# Substitutions in an antibody Fv against a bacterial N-acetyltransferase domain

The target is a bacterial protein containing an N-acetyltransferase domain. Its site is made mostly of loops, flanked by helix and strand residues.

Target sequence: MEVLLQCKPFQDFSPFELYDNLRLRSDVFVMEQNCVFLDLDNKDQFCHHVLLYQNGVLEASARIVPPGVSYAEASIGRVVTSKVVRGTGLGKQLMQASIDHCQKLFGPGPIKIGAQVYARKFYENLGFEQAGDVYDEDGIDHIHMIRR

The binder is an antibody Fv with a heavy chain (HC) and a light chain (LC), numbered sequentially along each chain rather than by an antibody scheme.

Starting Fv: VH: EVQLQQSGPELVQPGASVKISCKTSGYNFTYMFLHWVKQSHGKSLEWIGGIPILIGEASYKQSFKDKATLTVDKSSSTAYMELNSLTSEDSAVYYCATWSQRYWGQGTLVTVSA VL: DILLTQSPAILSVSPGERVSFSCRASQSINNDLHWFQQRINGSPRLLIEYEKFAASGIPSRFSGSGSGTDFTLTINSVESEDIADYYCQQSEIFRLTFGSGTKLEIK

Predicted complex (target, then binder):
Amino acid sequence: MEVLLQCKPFQDFSPFELYDNLRLRSDVFVMEQNCVFLDLDNKDQFCHHVLLYQNGVLEASARIVPPGVSYAEASIGRVVTSKVVRGTGLGKQLMQASIDHCQKLFGPGPIKIGAQVYARKFYENLGFEQAGDVYDEDGIDHIHMIRR
Amino acid sequence: EVQLQQSGPELVQPGASVKISCKTSGYNFTYMFLHWVKQSHGKSLEWIGGIPILIGEASYKQSFKDKATLTVDKSSSTAYMELNSLTSEDSAVYYCATWSQRYWGQGTLVTVSA
Amino acid sequence: DILLTQSPAILSVSPGERVSFSCRASQSINNDLHWFQQRINGSPRLLIEYEKFAASGIPSRFSGSGSGTDFTLTINSVESEDIADYYCQQSEIFRLTFGSGTKLEIK
């Protein structure tokens, strides 16, 4: 079982890597979760993308959003895992790598996310704390969380 | 250890323009999100606008849209704010600050002689 | 725009006393409320971020609380070095709004 984690800016994607990343997001958000929204929001171009490959297949990804793009704070979003790697601990590895790269890229400072409520404990175990009340986004309950 | 070093005080005449600099060090300028804040003599702080350096597009408080212009020079890691058509009401200390608001410049005093 | 109303304008207390600063928002701002100290001739200094979290290097006598629209900064036991103006500030995306400030004086 070979696991490869990469972090690269949008400009370093090959067309095939970009397509695979967007296909994975579509597969999870649209096909699996029935979430109808404009996933391609013109922020990907400013992001670094954290990519997790298992045996040469892209199975998880996240995007690292610079300060001033989604929030005043740095952020991690578009966190997806395929069914193949879900429940294996690889989602935590993806997020830890994303947090580490966030600090490497932007220095010390808070990370803010909009998390689905069902994932609160997962993010708490990574050092995030709930900030504010539950809010609705695209028909799904969310909370903002801050990692200091 | 981010540091923000602002240009020195300015004494200017009404109707003139002034350009204040904010030179940054200690971290990658490209990924900074810088804010500018006005503090009138003995009074509260007022947000002017901010610029996420990577995007390069400033946003402004409505009252400052025709007063201030935020620009950056990535090669020198320096942000600028230009204030135009100065009046005595523009006399203030002007600060630059980072997106986390943990790091502030020392302030630049602008005095518009009446 | 969000209005932050600070009260009172001036607090005058003796060393060692507990003091509280009030900040009210014109609408709910979740946890995007921060507190700053500004000593005379100094730049603002972040004390409390996100309602209740002390910034790095801030003495434990400073604490924050509140929710929704009503927020409080507390100094548990005031010291002479705490003479300053204190501001609340909210940080909705791409915008920063400050309160009018409360001046702390030590008798």

On the target, the site spans the loops Pro66–Ala74, Gly107–Pro110 and Glu129–Asp133, with nonpolar side chains such as Phe46, Phe106 and Ile146 and charged ones such as Glu73, Lys112 and Arg148. All structures and binding effects here are computed, not measured. Each mutant is built on and compared with the template, the best design up to that point.

## HC Ile55 to Phe; LC Asn30 to Gln, Asn31 to Leu and Glu49 to Ala

Together, these substitutions are likely to be highly detrimental to binding. In the template, HC Ile55 rests against target Phe46 and Val69, LC Asn30 grazes target Gly132 and Asp133, LC Asn31 meets target Ala131, and LC Glu49 forms a salt bridge with target Arg148. The mutant cannot be placed reliably. Alanine cannot keep that bridge, but no substitution can be blamed individually.

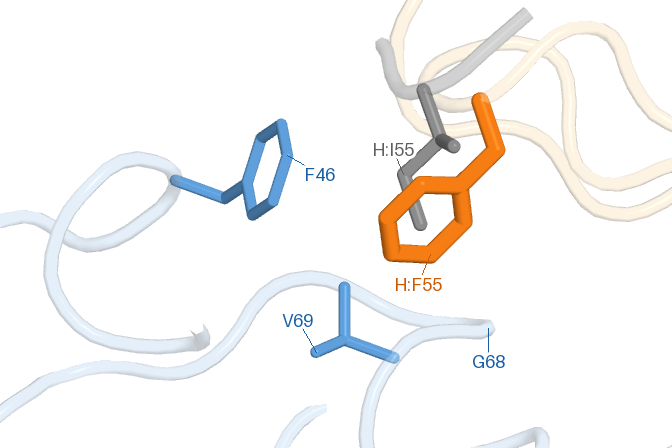
HC Ile55 to Phe beside target Phe46, Gly68 and Val69, with the old side chain gray, the new one orange and target residues blue. Dashes in these pictures mark polar contacts in a single prediction; the text follows the consensus of the predictions, so the two can differ.

## HC Ser100 to Thr and LC Ala55 to Met

The predicted affinity class for this pair is improved. HC residue 100, in CDR-H3, only brushes target Pro110 before and after, and LC residue 55 has no lasting target contact in either form. HC Trp99 even loses its contact with target Pro110, so the contacts do not explain the gain. Both substitutions enter the template.

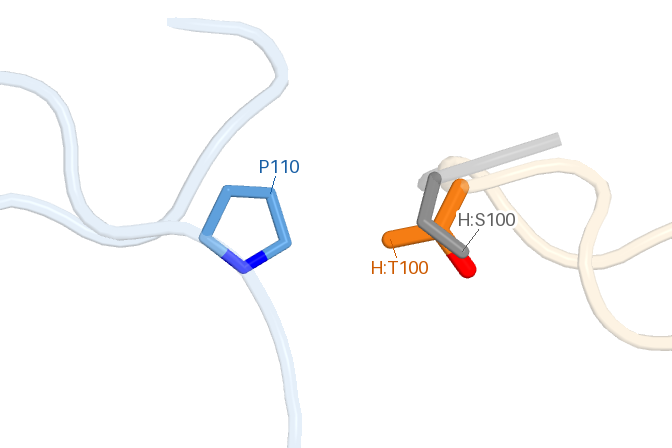
HC Ser100 to Thr beside target Pro110.

## LC Tyr50 to Lys

If this substitution is made, binding is likely to be far poorer. LC Tyr50, in CDR-L2, hydrogen-bonds to target Glu73 and lies against that residue, Pro110, Ile146 and Arg148. With lysine, no dependable binding mode emerges. Although lysine could pair with a glutamate, its flexible chain probably cannot replace the ring's broad surface.

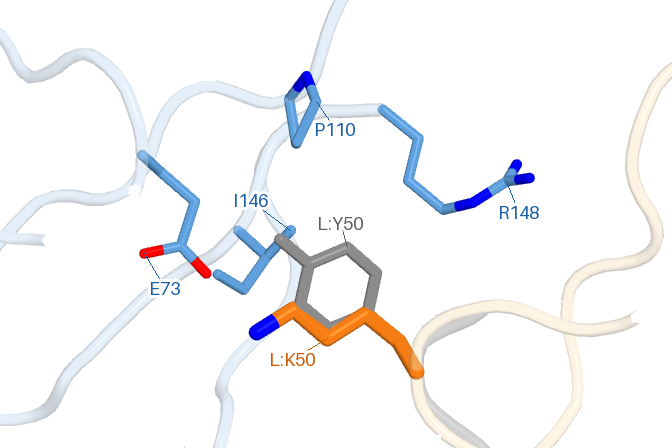
LC Tyr50 to Lys, laid onto the earlier design's pose, with target Glu73, Pro110, Ile146 and Arg148.

## LC Ser91 to Gly

This substitution reduces predicted binding. LC Ser91 lightly touches target Glu73, whereas glycine makes no persistent contact. HC Phe33 loses target Pro67, HC Thr100 gains target Glu73, and the contact with target Gly132 passes from LC Asn30 to Asn31. LC Asp32 also leaves its like-charge approach to target Glu73. These scattered shifts suggest that glycine loosens CDR-L3 and disturbs its neighbors.

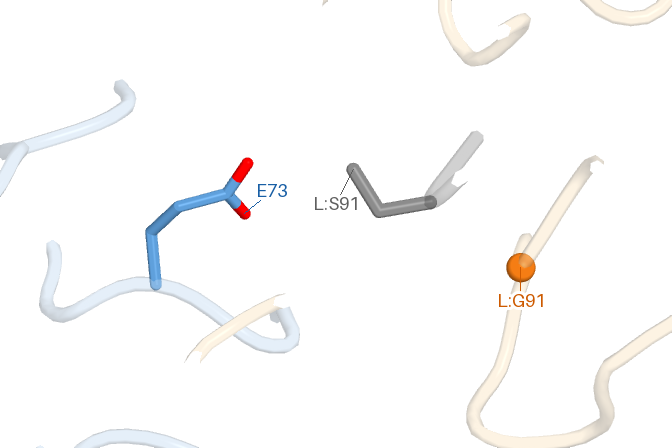
LC Ser91 to Gly beside target Glu73.

## HC Thr100 to Leu and LC Asn30 to Thr

Relative to the template, this pair is likely to be detrimental to binding. HC Leu100, despite its bulk, only skims target Pro110, as threonine does. LC Asn30 sits against target Gly132, while its replacement just grazes Gly132 and Asp133. That looser fit may matter, but the two effects cannot be separated.

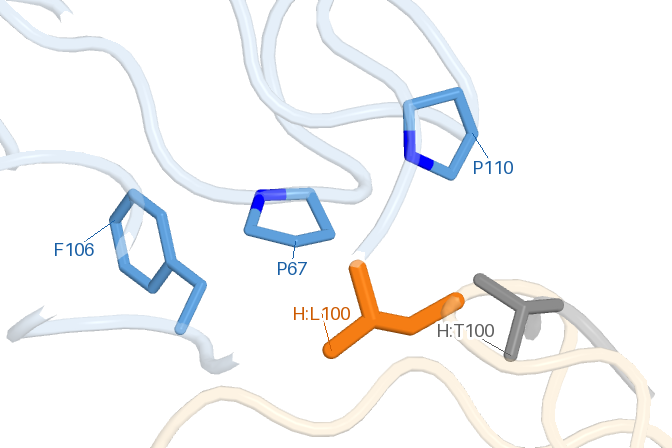
HC Thr100 to Leu with target Pro67, Phe106 and Pro110.

## HC Phe33 to Val

The predicted affinity class here is compromised. HC Phe33, in CDR-H1, covers target Pro67, Gly68 and Ala72, but valine reaches only Pro67. HC Pro52 and LC Phe94 also lose target Gly68. Small residues leave this target loop's backbone exposed, and a flat ring appears to cover it better than a short, branched side chain.

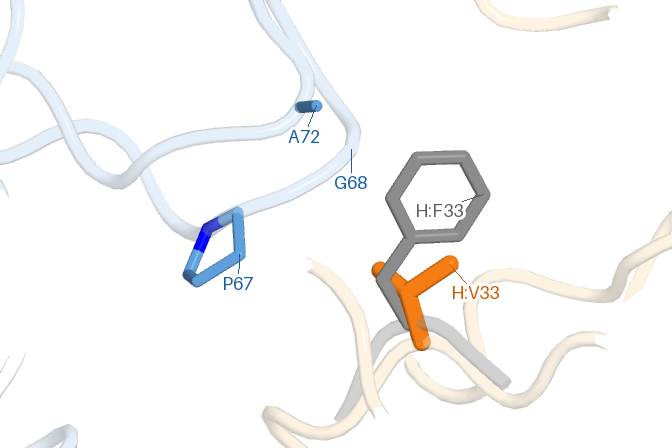
HC Phe33 to Val with target Pro67, Gly68 and Ala72.

## HC Tyr27 to Thr, Leu54 to Trp and Ile55 to Trp; LC Tyr50 to Ile

With these substitutions, binding is likely to be much poorer. In the template, HC Tyr27 lies along target Phe106, Gly107 and Pro108, HC Leu54 and Ile55 share target Phe46, and LC Tyr50 bonds to target Glu73. The mutant has no trustworthy pose. Losing the tyrosines or crowding in adjacent tryptophans could each be responsible.

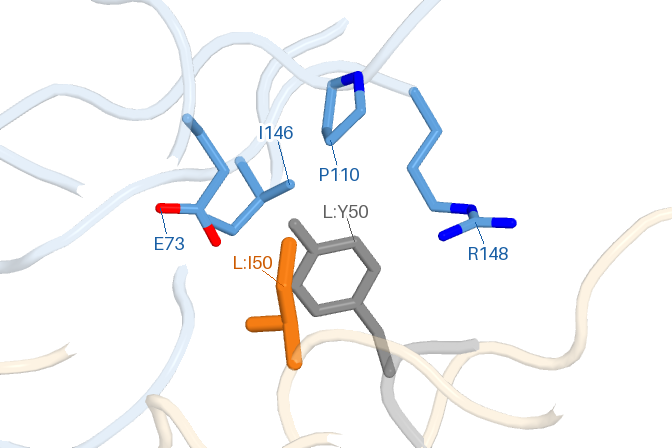
LC Tyr50 to Ile with target Glu73, Pro110, Ile146 and Arg148.

## LC Tyr50 to Leu and Ser91 to Leu

This pair sharply reduces predicted binding. Both original side chains approach target Glu73, Tyr50 through a hydrogen bond and Ser91 only marginally. Leucines offer that carboxylate no polar partner, which may be why the complex becomes uncertain, though neither substitution is tested alone.

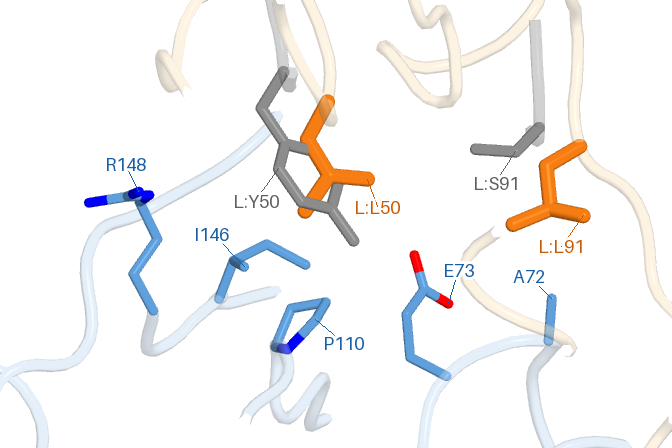
LC Tyr50 to Leu and Ser91 to Leu with target Ala72, Glu73, Pro110, Ile146 and Arg148.

## HC Arg102 to Thr and LC Tyr50 to Ser

These substitutions are likely to be very detrimental to binding. HC Arg102 only brushes target Pro108, Gly109 and Pro110, whereas LC Tyr50 is closely engaged. The mutant finds no convincing placement. Serine keeps a hydroxyl but lacks the ring's reach and surface, making it the likelier cause, although the HC change may contribute.

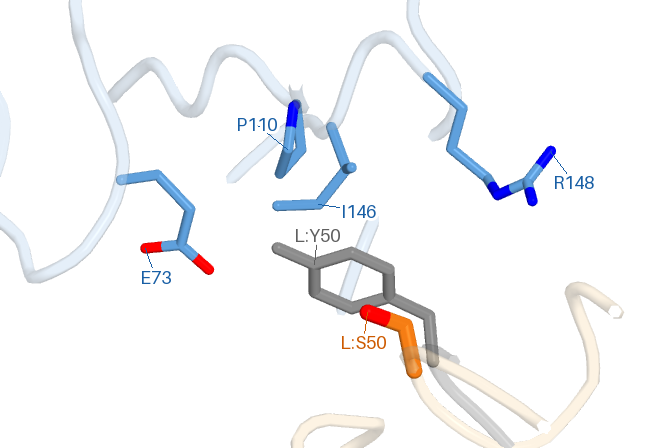
LC Tyr50 to Ser, laid onto the earlier design's pose, with target Glu73, Pro110, Ile146 and Arg148.

## LC Glu49 to Trp

The predicted affinity class is severely compromised. LC Glu49 is a framework residue, yet it lies against target Arg148 and forms a salt bridge with it. Tryptophan removes the charge and adds bulk, and the binding mode is no longer well defined. As the earlier mutant carrying alanine here fares similarly, the lost charge is a plausible shared cause.

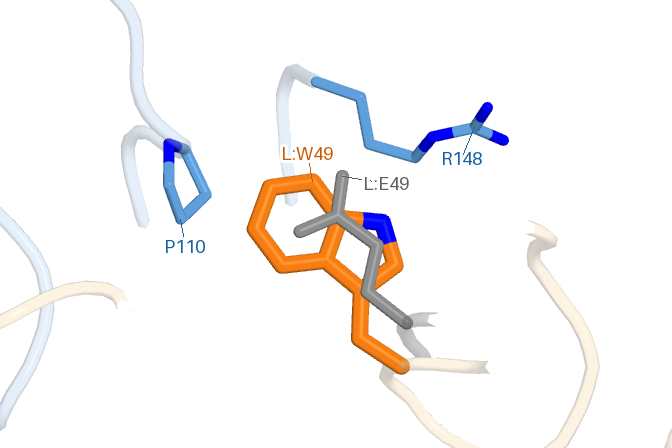
LC Glu49 to Trp with target Pro110 and Arg148.

## LC Tyr50 to Arg

If arginine takes this position, binding is likely to be far poorer. The tyrosine's hydrogen bond to target Glu73 and its fit against Pro110, Ile146 and Arg148 give way to an unreliable pose. Arginine is planar at its tip and donates hydrogen bonds, but presumably suits the nonpolar residues poorly and brings positive charge near target Arg148.

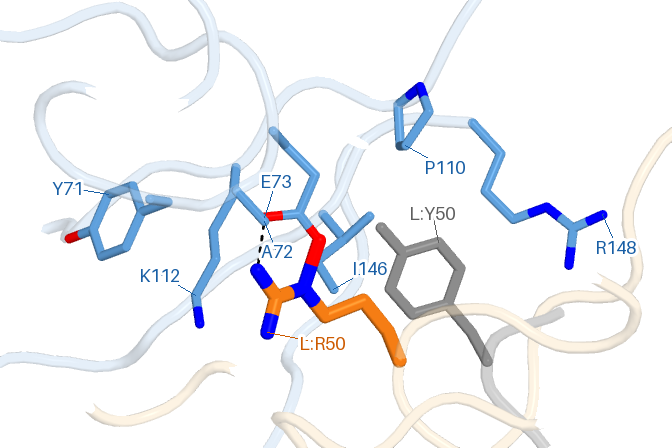
LC Tyr50 to Arg with target Tyr71, Ala72, Glu73, Pro110, Lys112, Ile146 and Arg148.

## LC Tyr50 to His

This substitution greatly reduces predicted binding, and the Fv again cannot be positioned with confidence. Histidine is aromatic and can hydrogen-bond, but it is shorter and more polar than tyrosine. It probably cannot reach target Glu73 while also covering Pro110 and Ile146.

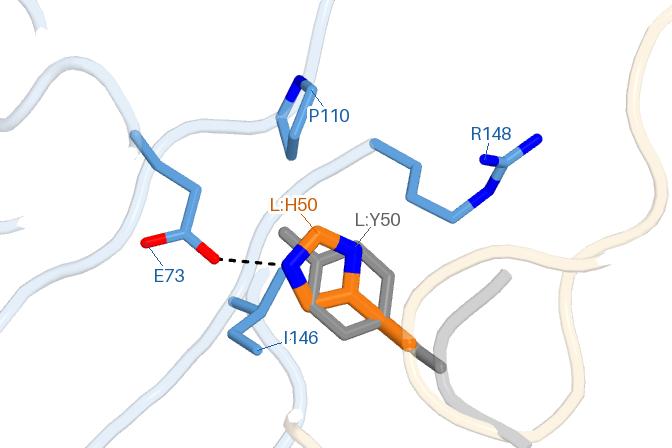
LC Tyr50 to His with target Glu73, Pro110, Ile146 and Arg148.

## HC Leu54 to Ile

This substitution is likely to be beneficial for binding. Both isomers, in CDR-H2, contact target Phe46 and Pro66, and LC Phe94 now meets target Val69. Branching closer to the backbone may fit this hydrophobic patch better, though the contacts offer only a partial explanation. HC Ile54 joins the template.

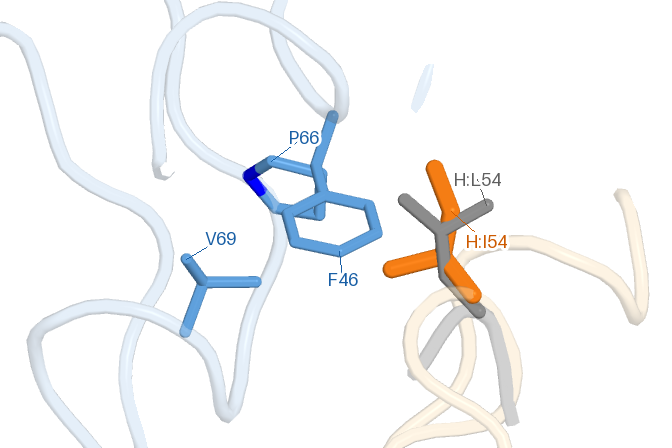
HC Leu54 to Ile with target Phe46, Pro66 and Val69.

## HC Pro52 to Val and LC Asn31 to Lys

The predicted affinity class is essentially unaltered. HC Val52 takes over proline's contact with target Gly68, and LC Lys31 keeps asparagine's contact with target Ala131, while LC Phe94 loses target Val69. Both positions seem tolerant, unless opposing effects cancel. The template stays unchanged.

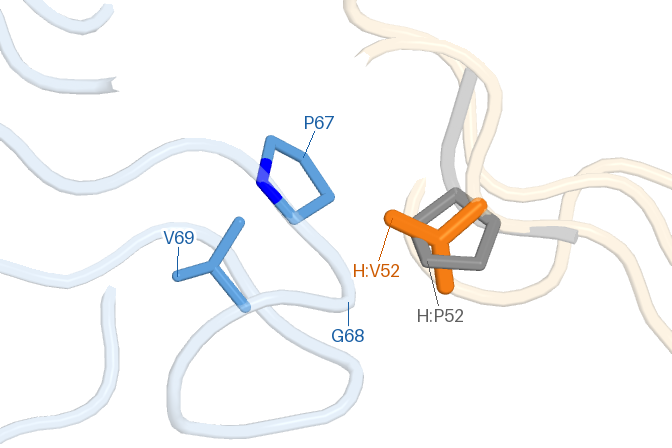
HC Pro52 to Val with target Pro67, Gly68 and Val69.

## HC Phe33 to Pro

With this substitution, binding is likely to be poorer. Like valine, proline keeps target Pro67 but gives up Gly68 and Ala72. HC Tyr27 also loses target Phe106 and Gly107, and HC Tyr31 loses target Pro66. Missing ring coverage would explain both mutants, and proline may additionally reshape CDR-H1.

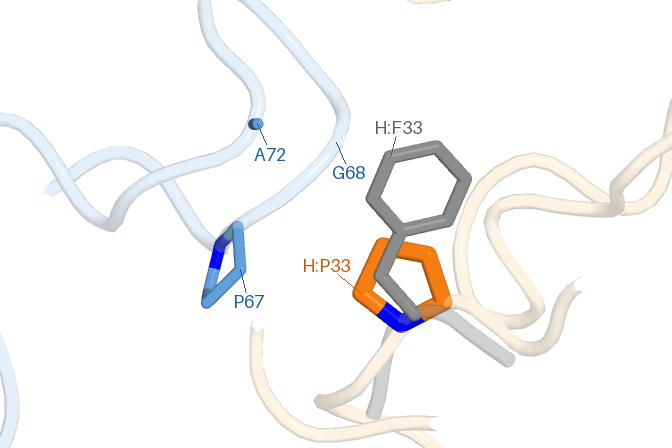
HC Phe33 to Pro with target Pro67, Gly68 and Ala72.

## LC Phe94 to Leu

This substitution leaves predicted binding about as it was. In CDR-L3, phenylalanine contacts target Gly68 and Val69, whereas leucine meets Gly68, Tyr71 and Ala72. LC Tyr50 gains contact with target Arg148, but LC Ala54 loses its backbone hydrogen bond to that residue. LC Phe53 loses target Glu129, and HC Tyr31 loses target Pro66. The exchanges appear to balance, and the template keeps phenylalanine.

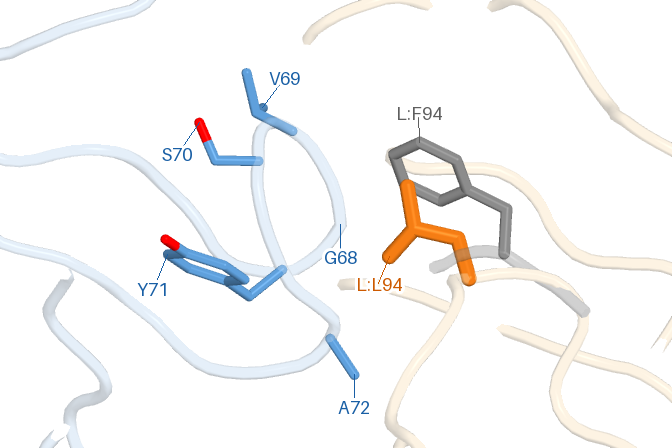
LC Phe94 to Leu with target Gly68, Val69, Ser70, Tyr71 and Ala72.

## HC Phe33 to Tyr and Leu34 to Ile; LC Asn31 to Lys and Asp32 to Phe

Together, these substitutions are likely to be beneficial for binding. HC Tyr33 preserves the coverage of target Pro67, Gly68 and Ala72, and HC residue 34 stays clear of the target. LC Lys31 forms a backbone-to-backbone hydrogen bond with target Ala131, where asparagine simply makes contact. LC Asp32 has a salt bridge to target Lys112 but sits near the like-charged Glu73; phenylalanine instead nestles against Lys112, Ala131 and Ile146.

Elsewhere, HC Trp99 gains target Ala74 and Phe106, and HC Arg102 nears the like-charged target Arg148. HC Tyr31, LC Phe53 and LC Phe94 lose target Pro66, Glu129 and Val69, respectively. Trading mixed electrostatics for nonpolar contact at LC position 32 may help, but no substitution earns the credit alone. All four are carried forward.

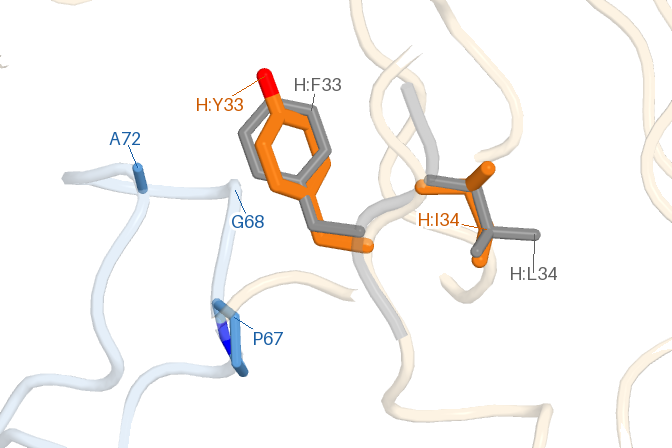
HC Phe33 to Tyr and Leu34 to Ile with target Pro67, Gly68 and Ala72.

## The resulting Fv

This last mutant is the best design overall, with a confidently modelled interface and far better predicted binding than the starting Fv. It carries HC Tyr33, Ile34, Ile54 and Thr100, and LC Lys31, Phe32 and Met55.

Final Fv: VH: EVQLQQSGPELVQPGASVKISCKTSGYNFTYMYIHWVKQSHGKSLEWIGGIPIIIGEASYKQSFKDKATLTVDKSSSTAYMELNSLTSEDSAVYYCATWTQRYWGQGTLVTVSA VL: DILLTQSPAILSVSPGERVSFSCRASQSINKFLHWFQQRINGSPRLLIEYEKFAMSGIPSRFSGSGSGTDFTLTINSVESEDIADYYCQQSEIFRLTFGSGTKLEIK

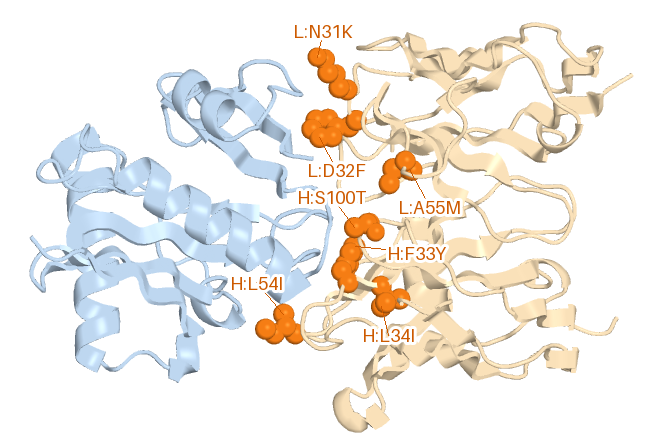
The whole final complex, with the target pale blue, the Fv pale orange and side chains that differ from the start as orange spheres.

## What this target wants from a binder

The predictions favor tyrosine at LC position 50, hydrogen-bonded to target Glu73 and covering Pro110 and Ile146, beside an acidic LC Glu49 paired with target Arg148. Every mutant replacing either residue is predicted to bind far worse.

They also favor an aromatic ring at HC position 33 over target Pro67, Gly68 and Ala72, and branched hydrophobic side chains at HC 54 and 55 against target Phe46, with isoleucine preferred to leucine at 54. HC Trp99 and Tyr31, never varied, complete the modelled interface around target Phe106. LC Phe32 and HC Thr100 are supported only in combination with other changes, while LC position 94 accepts phenylalanine or leucine.

The predictions argue against lysine, arginine or histidine at LC 50, tryptophan at LC 49, valine or proline at HC 33, and glycine at LC 91.